# Designing a minibinder against a Selenomonas sigma-70 region 4 protein

A tryptophan, with its broad indole ring, stood out among the charged and aliphatic side chains of the helical site considered here. The target was an RNA polymerase sigma-70 region 4 domain-containing protein from Selenomonas.

Target sequence: MTAKEYLRHIRDAESDLRSAEADYQRARDDVMNLKAIEYDKDKVSNSHIGDLSDAIAALEKYAERVNAKWDELIAMREEAKERIGEIADGRYREVLMRRYIWGESWEYIAVGMGYSFRQVTRLHGGALRAIAEKMS

The 73-residue starting binder: MSKAEQVKEARRKALDAIRARSPEAQELANQYLELYERVARLAESNSNLSDLMHKAESILSHMEFLAEVKGIQ

Co-folded model of the target and the binder:
């Protein structure tokens, strides 16, 4: 696995977490919608009661998934942080920390470090080579 | 106030709120408090504290929502 692929997996885990959070929010909305319908009616059918129970079960499943995705991301970031910490050059450490641990956009990194996009791109290339040495 | 004391106080407030709601909420409260104890230990040594705090906030929000829905009481 290349250093770039390794670090990309952390960004993928972050995206997977955001997707799980979106799924959880939709499940939450489903429960609230069924509750709103129940509240607005004089009668509640057995079908409606079963639908709400199913929606709550789905909600709990999605909550468990969000929790699992957090655990995955936290573990990956802790491992990566240890490897980044072994790099001698402080600028290489900072660009990797900002991008892959703190999840900053390239634009935000450039502003924060006081570099142009070209300078950040070049620095990132050097940082990838440096961390690749720690992976072998 | 140390970060450990700040986390301990936040945990105390969360426990009070949960104890007022129901016995069913107690199991979720235990999970919440265990996570906050882990956060307190990590606050002294770990730059990834933000991730743990966000996970804890997610768990709390879920517990509050379930209590509202099931607390149909």
């Amino acid at each position: 696995m290349t250093a770039k692929e390794y670090l990309r997996h952390i960004r993928d885990a972050e995206s997977d977490l955001r997707s799980a959070e979106a799924d959880y929010q939709r499940a939450r909305d489903d429960v609230m919608n069924l509750k709103a319908i129940e509240y607005d009616k004089d009668k509640v059918s057995n079908s409606h009661i079963g639908d709400l129970s199913d929606a709550i079960a789905a909600l709990e499943k999605y909550a468990e998934r969000v929790n699992a995705k957090w655990d995955e991301l936290i573990a990956m970031r802790e491992e990566a942080k240890e490897r980044i910490g072994e790099i001698a050059d402080g600028r290489y450490r900072e660009v990797l920390m900002r991008r892959y641990i703190w999840g900053e956009s390239w634009e935000y990194i450039a502003v924060g470090m006081g570099y142009s996009f070209r300078q950040v791109t070049r620095l990132h290339g050097g940082a990838l080579r440096a961390i690749a040495e720690k992976m072998s | 106030m140390s970060k450990a004391e700040q986390v301990k106080e936040a945990r105390r407030k969360a426990l009070d709120a949960i104890r007022a709601r129901s016995p069913e909420a107690q199991e979720l409260a235990n999970q919440y408090l265990e996570l906050y104890e882990r956060v307190a230990r990590l606050a002294e040594s770990n730059s990834n504290l933000s991730d743990l705090m966000h996970k804890a906030e997610s768990i709390l929000s879920h517990m509050e929502f379930l209590a509202e829905v099931k607390g149909i009481q």

Everything said here about structure and binding came from computed predictions, not measurements. Each round mutated the best design so far, called the parent sequence, and was judged against it.

1. The first round introduced D51V/L52G/F65W into the binder's third helix. The starting design had no reliable docking position, so the old residues had no assignable partners. The mutations were predicted to weaken binding. The variant also lacked a dependable placement, leaving no contacts to explain the result.

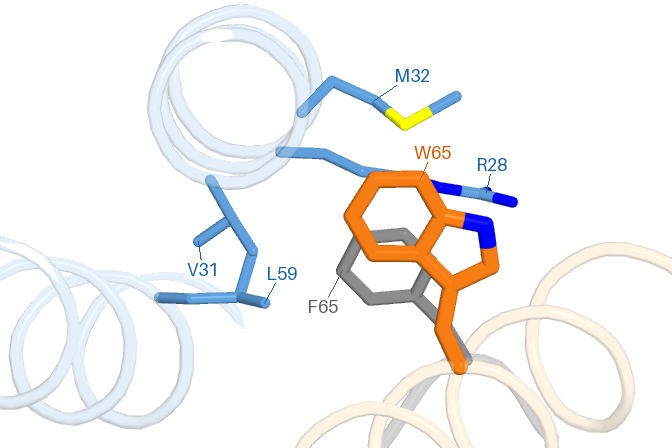
F65W beside target Arg28, Val31, Met32 and Leu59, with the old side chain gray, the new one orange and target residues blue, as in all close-ups. Here and below, any dashes link polar atoms that lie close in one sampled model; a bond that most other predictions lack is treated as absent in the text.

2. I59M/H62N/F65Y changed three third-helix residues, again without known partners. This set was expected to hurt. Docking stayed uncertain, so no single mutation could be blamed.

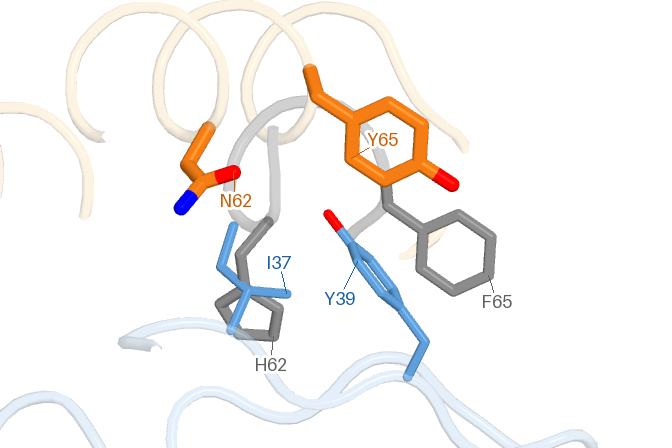
H62N/F65Y near target Ile37 and Tyr39, with the old binder overlaid on the new pose.

3. S50I exchanged a small polar side chain in the third helix for a branched hydrophobic one. Predicted binding was essentially unchanged, and the parent sequence was retained. Neither residue had contacts that could be trusted.

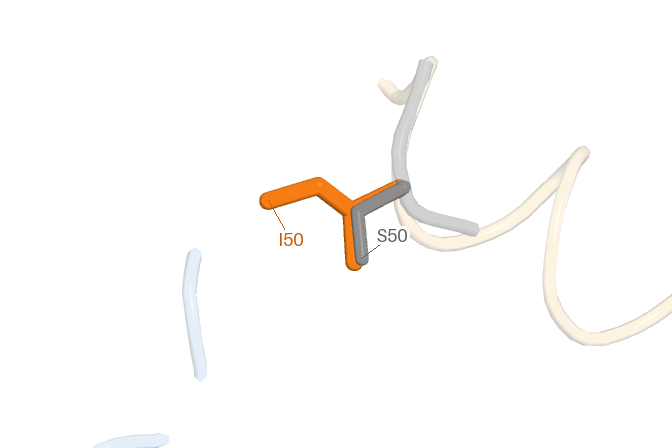
S50I, with no target residue near enough to draw.

4. S61G/F65R/V69M altered the later turns of the same unplaced helix. Weaker binding was predicted, and no clear interface emerged. Glycine tends to destabilize helices, which may have contributed.

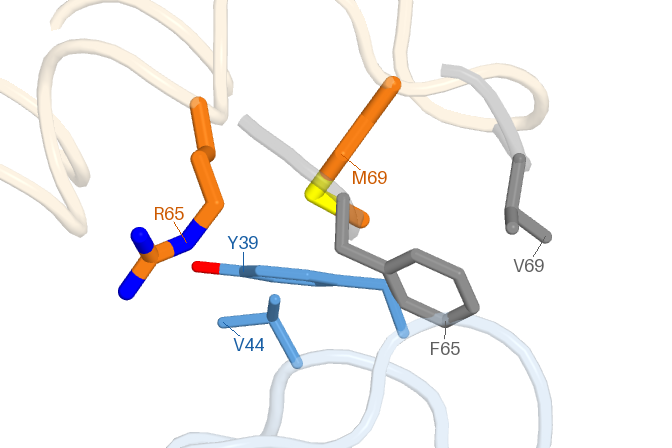
F65R/V69M near target Tyr39 and Val44, with the old binder overlaid on the new pose.

5. D51R/F65L/K70E reversed two binder charges and replaced an aromatic ring with an aliphatic group. The combination was expected to hurt. With neither design docked convincingly, the cause remained open.

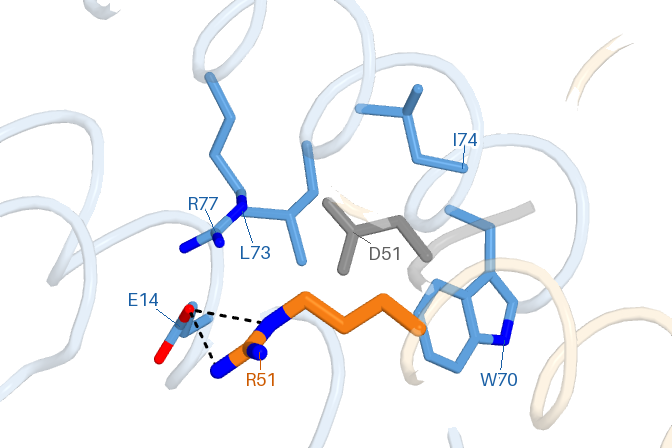
D51R among target Glu14, Trp70, Leu73, Ile74 and Arg77.

6. H54W/F65D/K70N enlarged one binder ring, replaced another with an acid and removed a positive charge. These changes were predicted to weaken binding. There were still no dependable contacts to interpret.

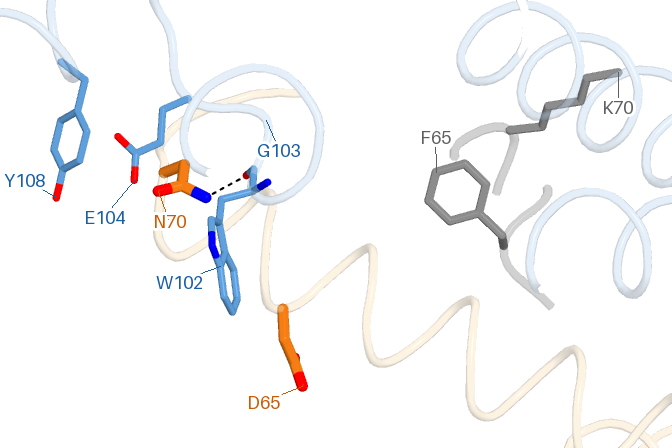
F65D/K70N near target Trp102, Gly103, Glu104 and Tyr108, with the old binder overlaid on the new pose.

7. D51N/H54L/F65Y neutralized an acid, made position 54 hydrophobic and added a hydroxyl to the ring at 65. The mutations were expected to hurt, for reasons the uncertain docking could not reveal.

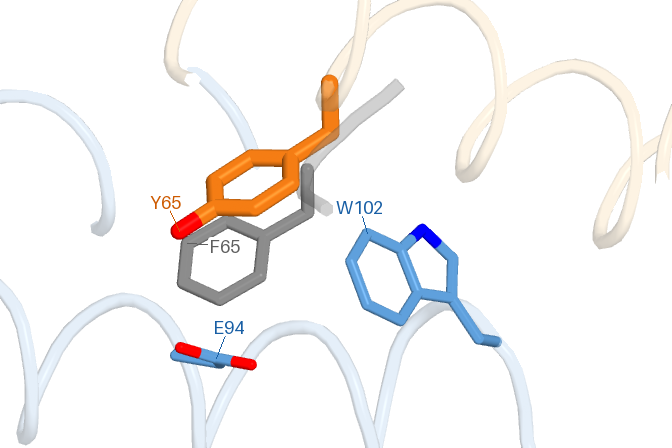
F65Y near target Glu94 and Trp102, with the old binder overlaid on the new pose.

8. N48D/H54R/K70L redistributed charge along the third helix, at residues without established partners. It was predicted to strengthen binding and became the parent sequence. The binder now had a defined position: Asp48 formed a salt bridge with target Lys81, Arg54 lay against target Trp70, and Leu70 grazed target Ile56. Charge pairing and arginine's tendency to rest on aromatic rings were plausible contributors, though neither was isolated.

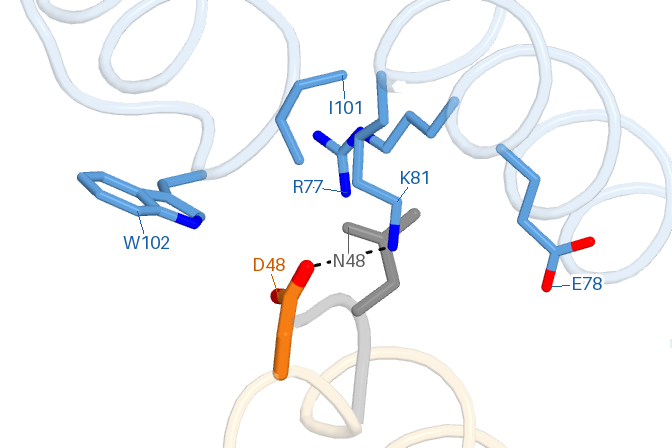
N48D with target Arg77, Glu78, Lys81, Ile101 and Trp102.

9. V39I/K55Q/S61K came next. Binder Val39, in the second helix, had no lasting target contact; Lys55 leaned on target Trp70 and paired with Asp71; Ser61 hydrogen-bonded to target Arg28. The set was expected to hurt greatly. Reliable docking disappeared, and the loss could not be traced to one mutation.

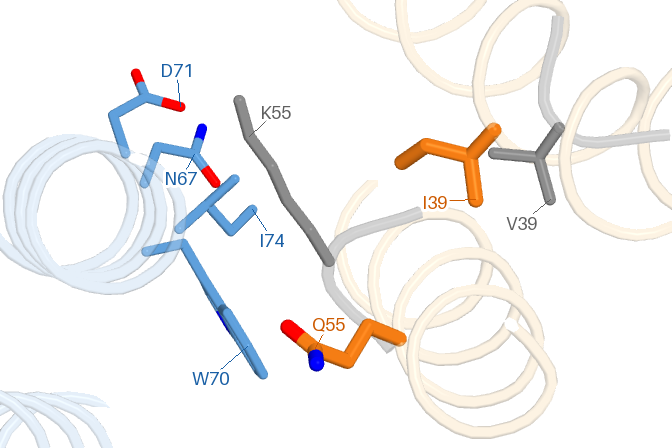
K55Q/V39I overlaid on the earlier pose, with target Asn67, Trp70, Asp71 and Ile74.

10. L70H replaced the binder leucine that brushed target Ile56. Alone, it was predicted to weaken binding sharply. The variant no longer settled on the site. A nonpolar residue may have suited this end of the helix, although so light a contact hardly explained so large an effect.

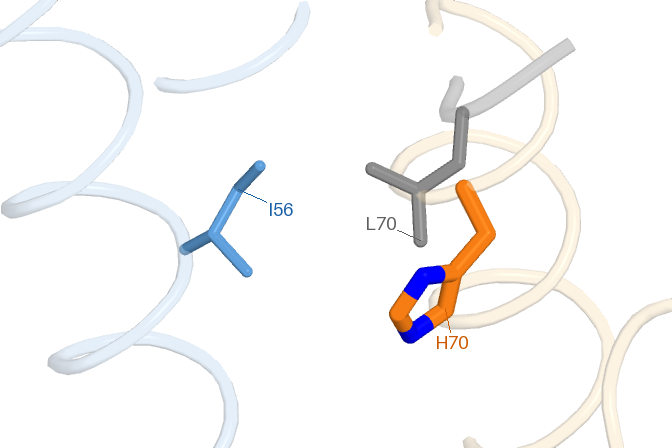
L70H overlaid on the earlier pose, beside target Ile56.

11. D48Q/I59Q/F65Y changed the acid paired with target Lys81, an isoleucine skimming target Asn67, and the ring nestled against target Arg28, Val31, Met32 and Leu59. Much weaker binding was predicted, and the placement became uncertain. Losing the charge pair or bringing a hydroxyl to a largely nonpolar patch could each have mattered.

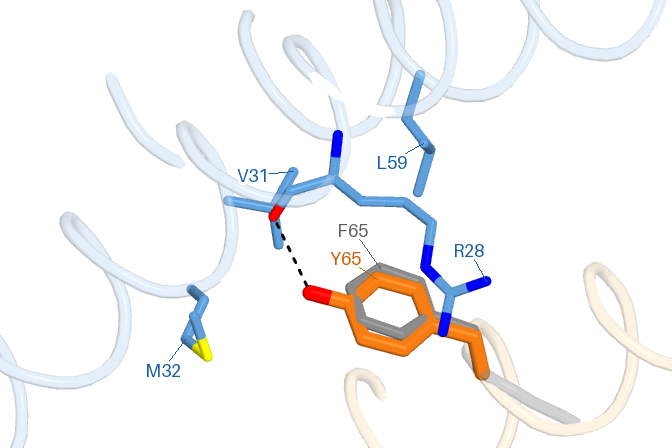
F65Y with target Arg28, Val31, Met32 and Leu59.

12. A10L/L33R/K55Q changed two residues without steady target contacts, in the first and second helices, and the lysine touching target Trp70 and Asp71. It was expected to help and was carried forward. Binder Gln55 hydrogen-bonded to target Asn67 and Asp71 while resting against Trp70 and Ile74. Elsewhere, binder Arg19 gained a salt bridge to target Glu60, and binder Val69 met target Ile56. An amide can both donate and accept hydrogen bonds, which probably suited this spot. However, K55Q had also appeared in round 9, and Leu10 and Arg33, still off the interface, may have acted indirectly.

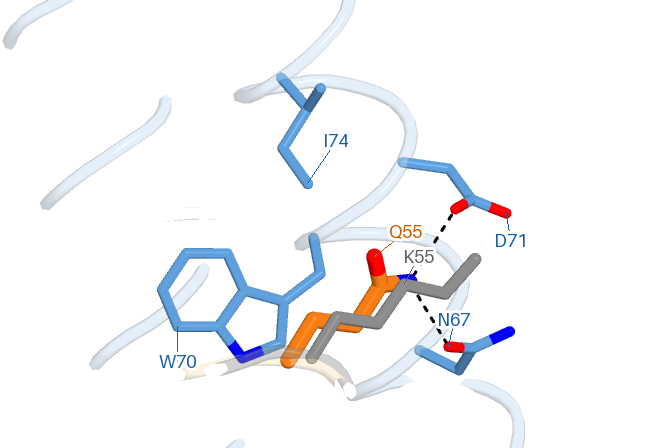
K55Q with target Asn67, Trp70, Asp71 and Ile74.

13. S47D/R54Y/F65D replaced a serine just reaching target Trp102, the arginine on target Trp70 and the phenylalanine on the nonpolar patch. The set was predicted to weaken binding severely, and no trustworthy interface remained. Placing a carboxylate against target Val31, Met32 and Leu59 was a likely cost, since charged groups resist losing their water.

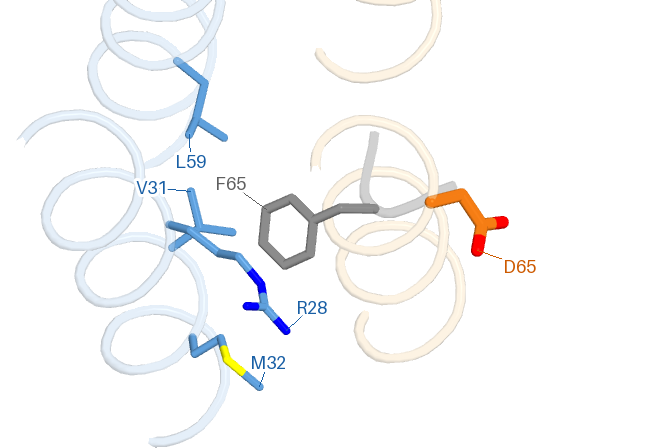
F65D with target Arg28, Val31, Met32 and Leu59.

14. S61K changed the binder serine hydrogen-bonded to target Arg28. Stronger binding was predicted, and the mutation joined the parent sequence. Lys61 only grazed Arg28, but binder Arg11 and Ile59 now pressed against target Asn67, and binder Arg19 gained a salt bridge to target Glu64. The benefit therefore seemed indirect, perhaps a small shift in seating. Round 9 had included this mutation too, so a rejected combination did not rule out its parts.

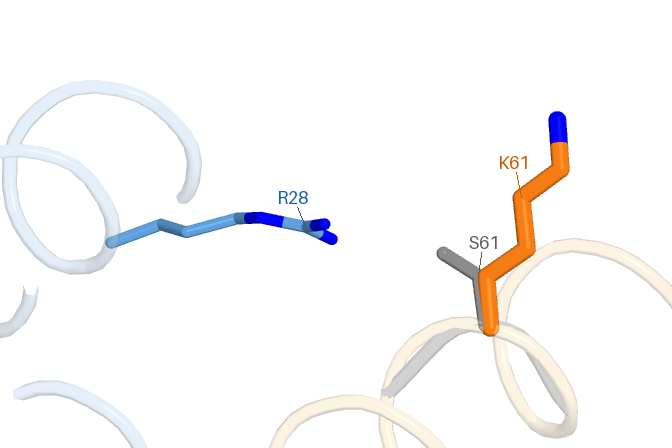
S61K beside target Arg28.

15. In K8N/D51W/L52M, the old Lys8 and Leu52 lightly touched target Asp71 and Ile74, respectively, while Asp51 lay against target Trp70 and Ile74 and paired with Arg77. This round was expected to hurt badly. Binder Trp51 spread over target Trp70, Leu73, Ile74 and Arg77, and Met52 met target Ile74, but the salt bridge was gone. Asn8 had no steady partner, and binder Arg19 and Leu66 lost packing against target Glu60. Added bulk apparently did not repay those losses.

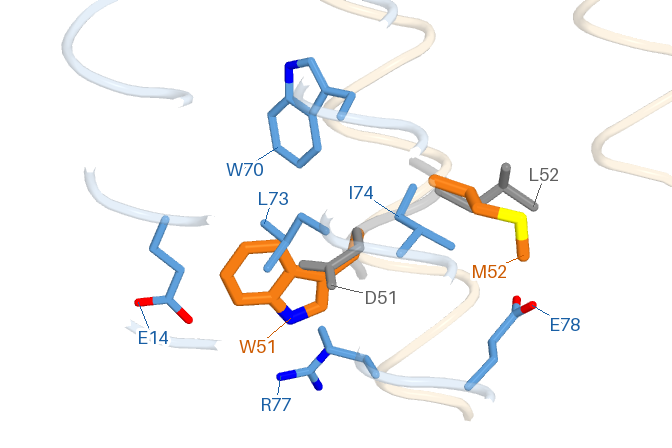
D51W/L52M with target Glu14, Trp70, Leu73, Ile74, Arg77 and Glu78.

16. R11K/L28Y/Y32F altered two second-helix residues off the interface and a first-helix arginine, which hydrogen-bonded to target Asn67 and paired with Asp71. The mutations were predicted to strengthen binding and were kept. Binder Lys11 still lay against Asn67 but formed its salt bridge with target Glu64, while binder Ile59 eased away from Asn67. The new pairing may have helped, as may effects of Tyr28 and Phe32 on the binder's own fold.

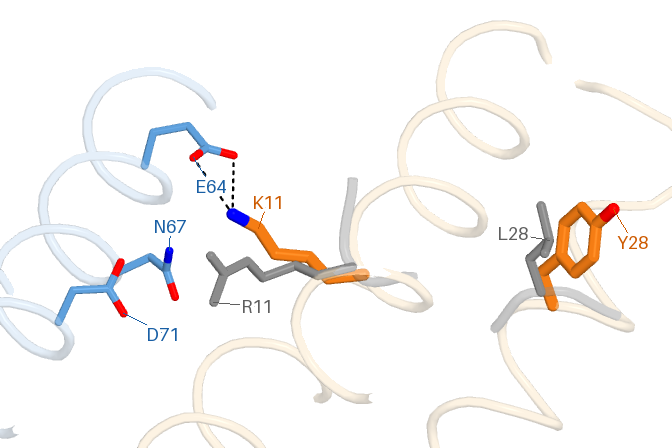
R11K/L28Y with target Glu64, Asn67 and Asp71.

17. S45I replaced a second-helix serine that had no persistent target partner. It was expected to hurt considerably. Ile45 found no partner either, yet binder Lys11 switched from target Glu64 to Asp71, and binder Arg19 lost its bridge to target Glu60. The larger side chain may have disturbed the arrangement of the binder's helices.

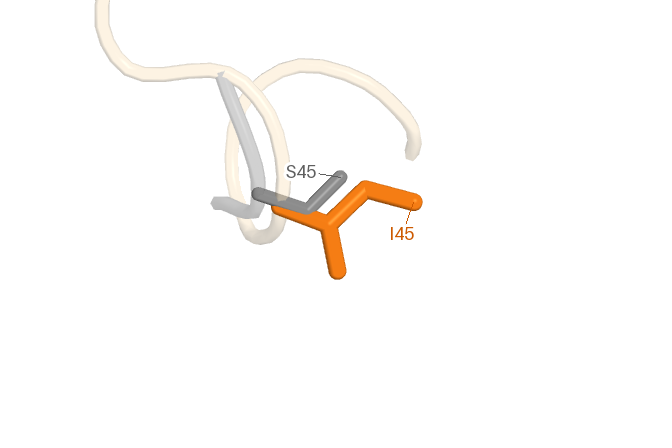
S45I, with no target residue within drawing range.

18. D51L/R54Y/I59L changed the acid paired with target Arg77, the arginine on target Trp70 and the isoleucine brushing target Asn67. Binding was predicted to weaken greatly. Binder Leu51 and Tyr54 both still touched Trp70, but binder Leu59 had no steady contact, and the bridges to target Arg77 and from binder Lys11 to target Glu64 vanished. As in round 15, hydrophobic contact seemed a poor substitute for charge pairing.

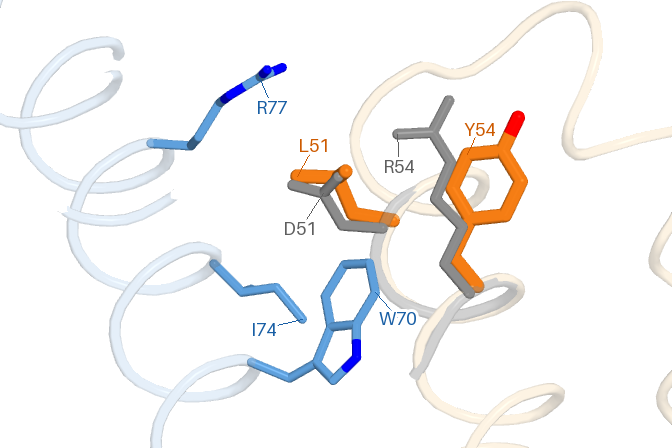
D51L/R54Y with target Trp70, Ile74 and Arg77.

19. L15M/L52P/L66V replaced three binder leucines: Leu15 skimmed target Glu64, Leu52 skimmed target Ile74, and Leu66 rested on target Glu60. The set was expected to hurt substantially. Met15 lost contact, Pro52 still grazed Ile74, and Val66 scarcely reached target Leu59 and Glu60. New hydrogen bonds involving backbone atoms appeared, but binder Lys11 lost its bridge to Glu64. Proline probably strained the third helix, though its effect was not isolated.

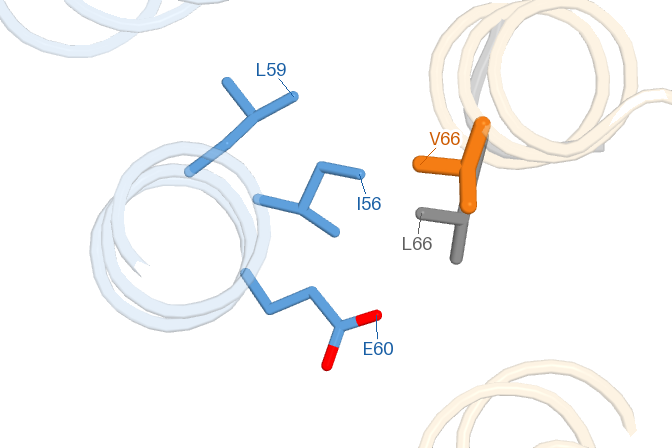
L66V with target Ile56, Leu59 and Glu60.

The best design came from round 16. It carried A10L/R11K/L28Y/Y32F/L33R/N48D/H54R/K55Q/S61K/K70L, had a confidently modelled interface and was predicted to bind far better than the start.

Final sequence: MSKAEQVKELKRKALDAIRARSPEAQEYANQFRELYERVARLAESNSDLSDLMRQAESILKHMEFLAEVLGIQ

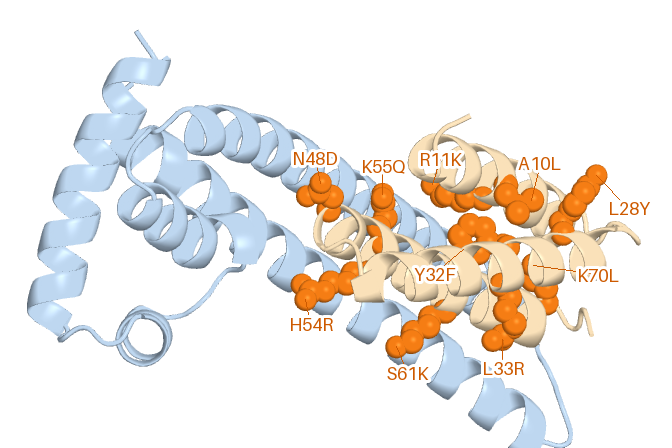
The whole final complex, with the target pale blue, the binder pale orange and side chains differing from the start as orange spheres.

Against this target, the predictions favored a binder whose third helix combined charge pairing with packing. Acids at binder positions 48 and 51 met target Lys81 and Arg77. Binder Asp51, Arg54 and Gln55 gathered around target Trp70, with the glutamine's amide bonding to target Asn67 and Asp71. Farther along, binder His62 hydrogen-bonded to target Tyr24 and Glu60.

Nonpolar side chains were favored at the helix's far end: Phe65 on the target's Val31, Met32 and Leu59 patch, Leu66 against target Glu60, and Val69 and Leu70 toward target Ile56. From the first helix, basic Lys11 reached target Glu64, and Arg19 reached both Glu60 and Glu64.

The predictions disfavored histidine at binder position 70 and isoleucine at 45, each tested alone. They also argued against removing the acids at 48 and 51, replacing Phe65 or putting proline in the third helix, although that evidence came only from combined mutations.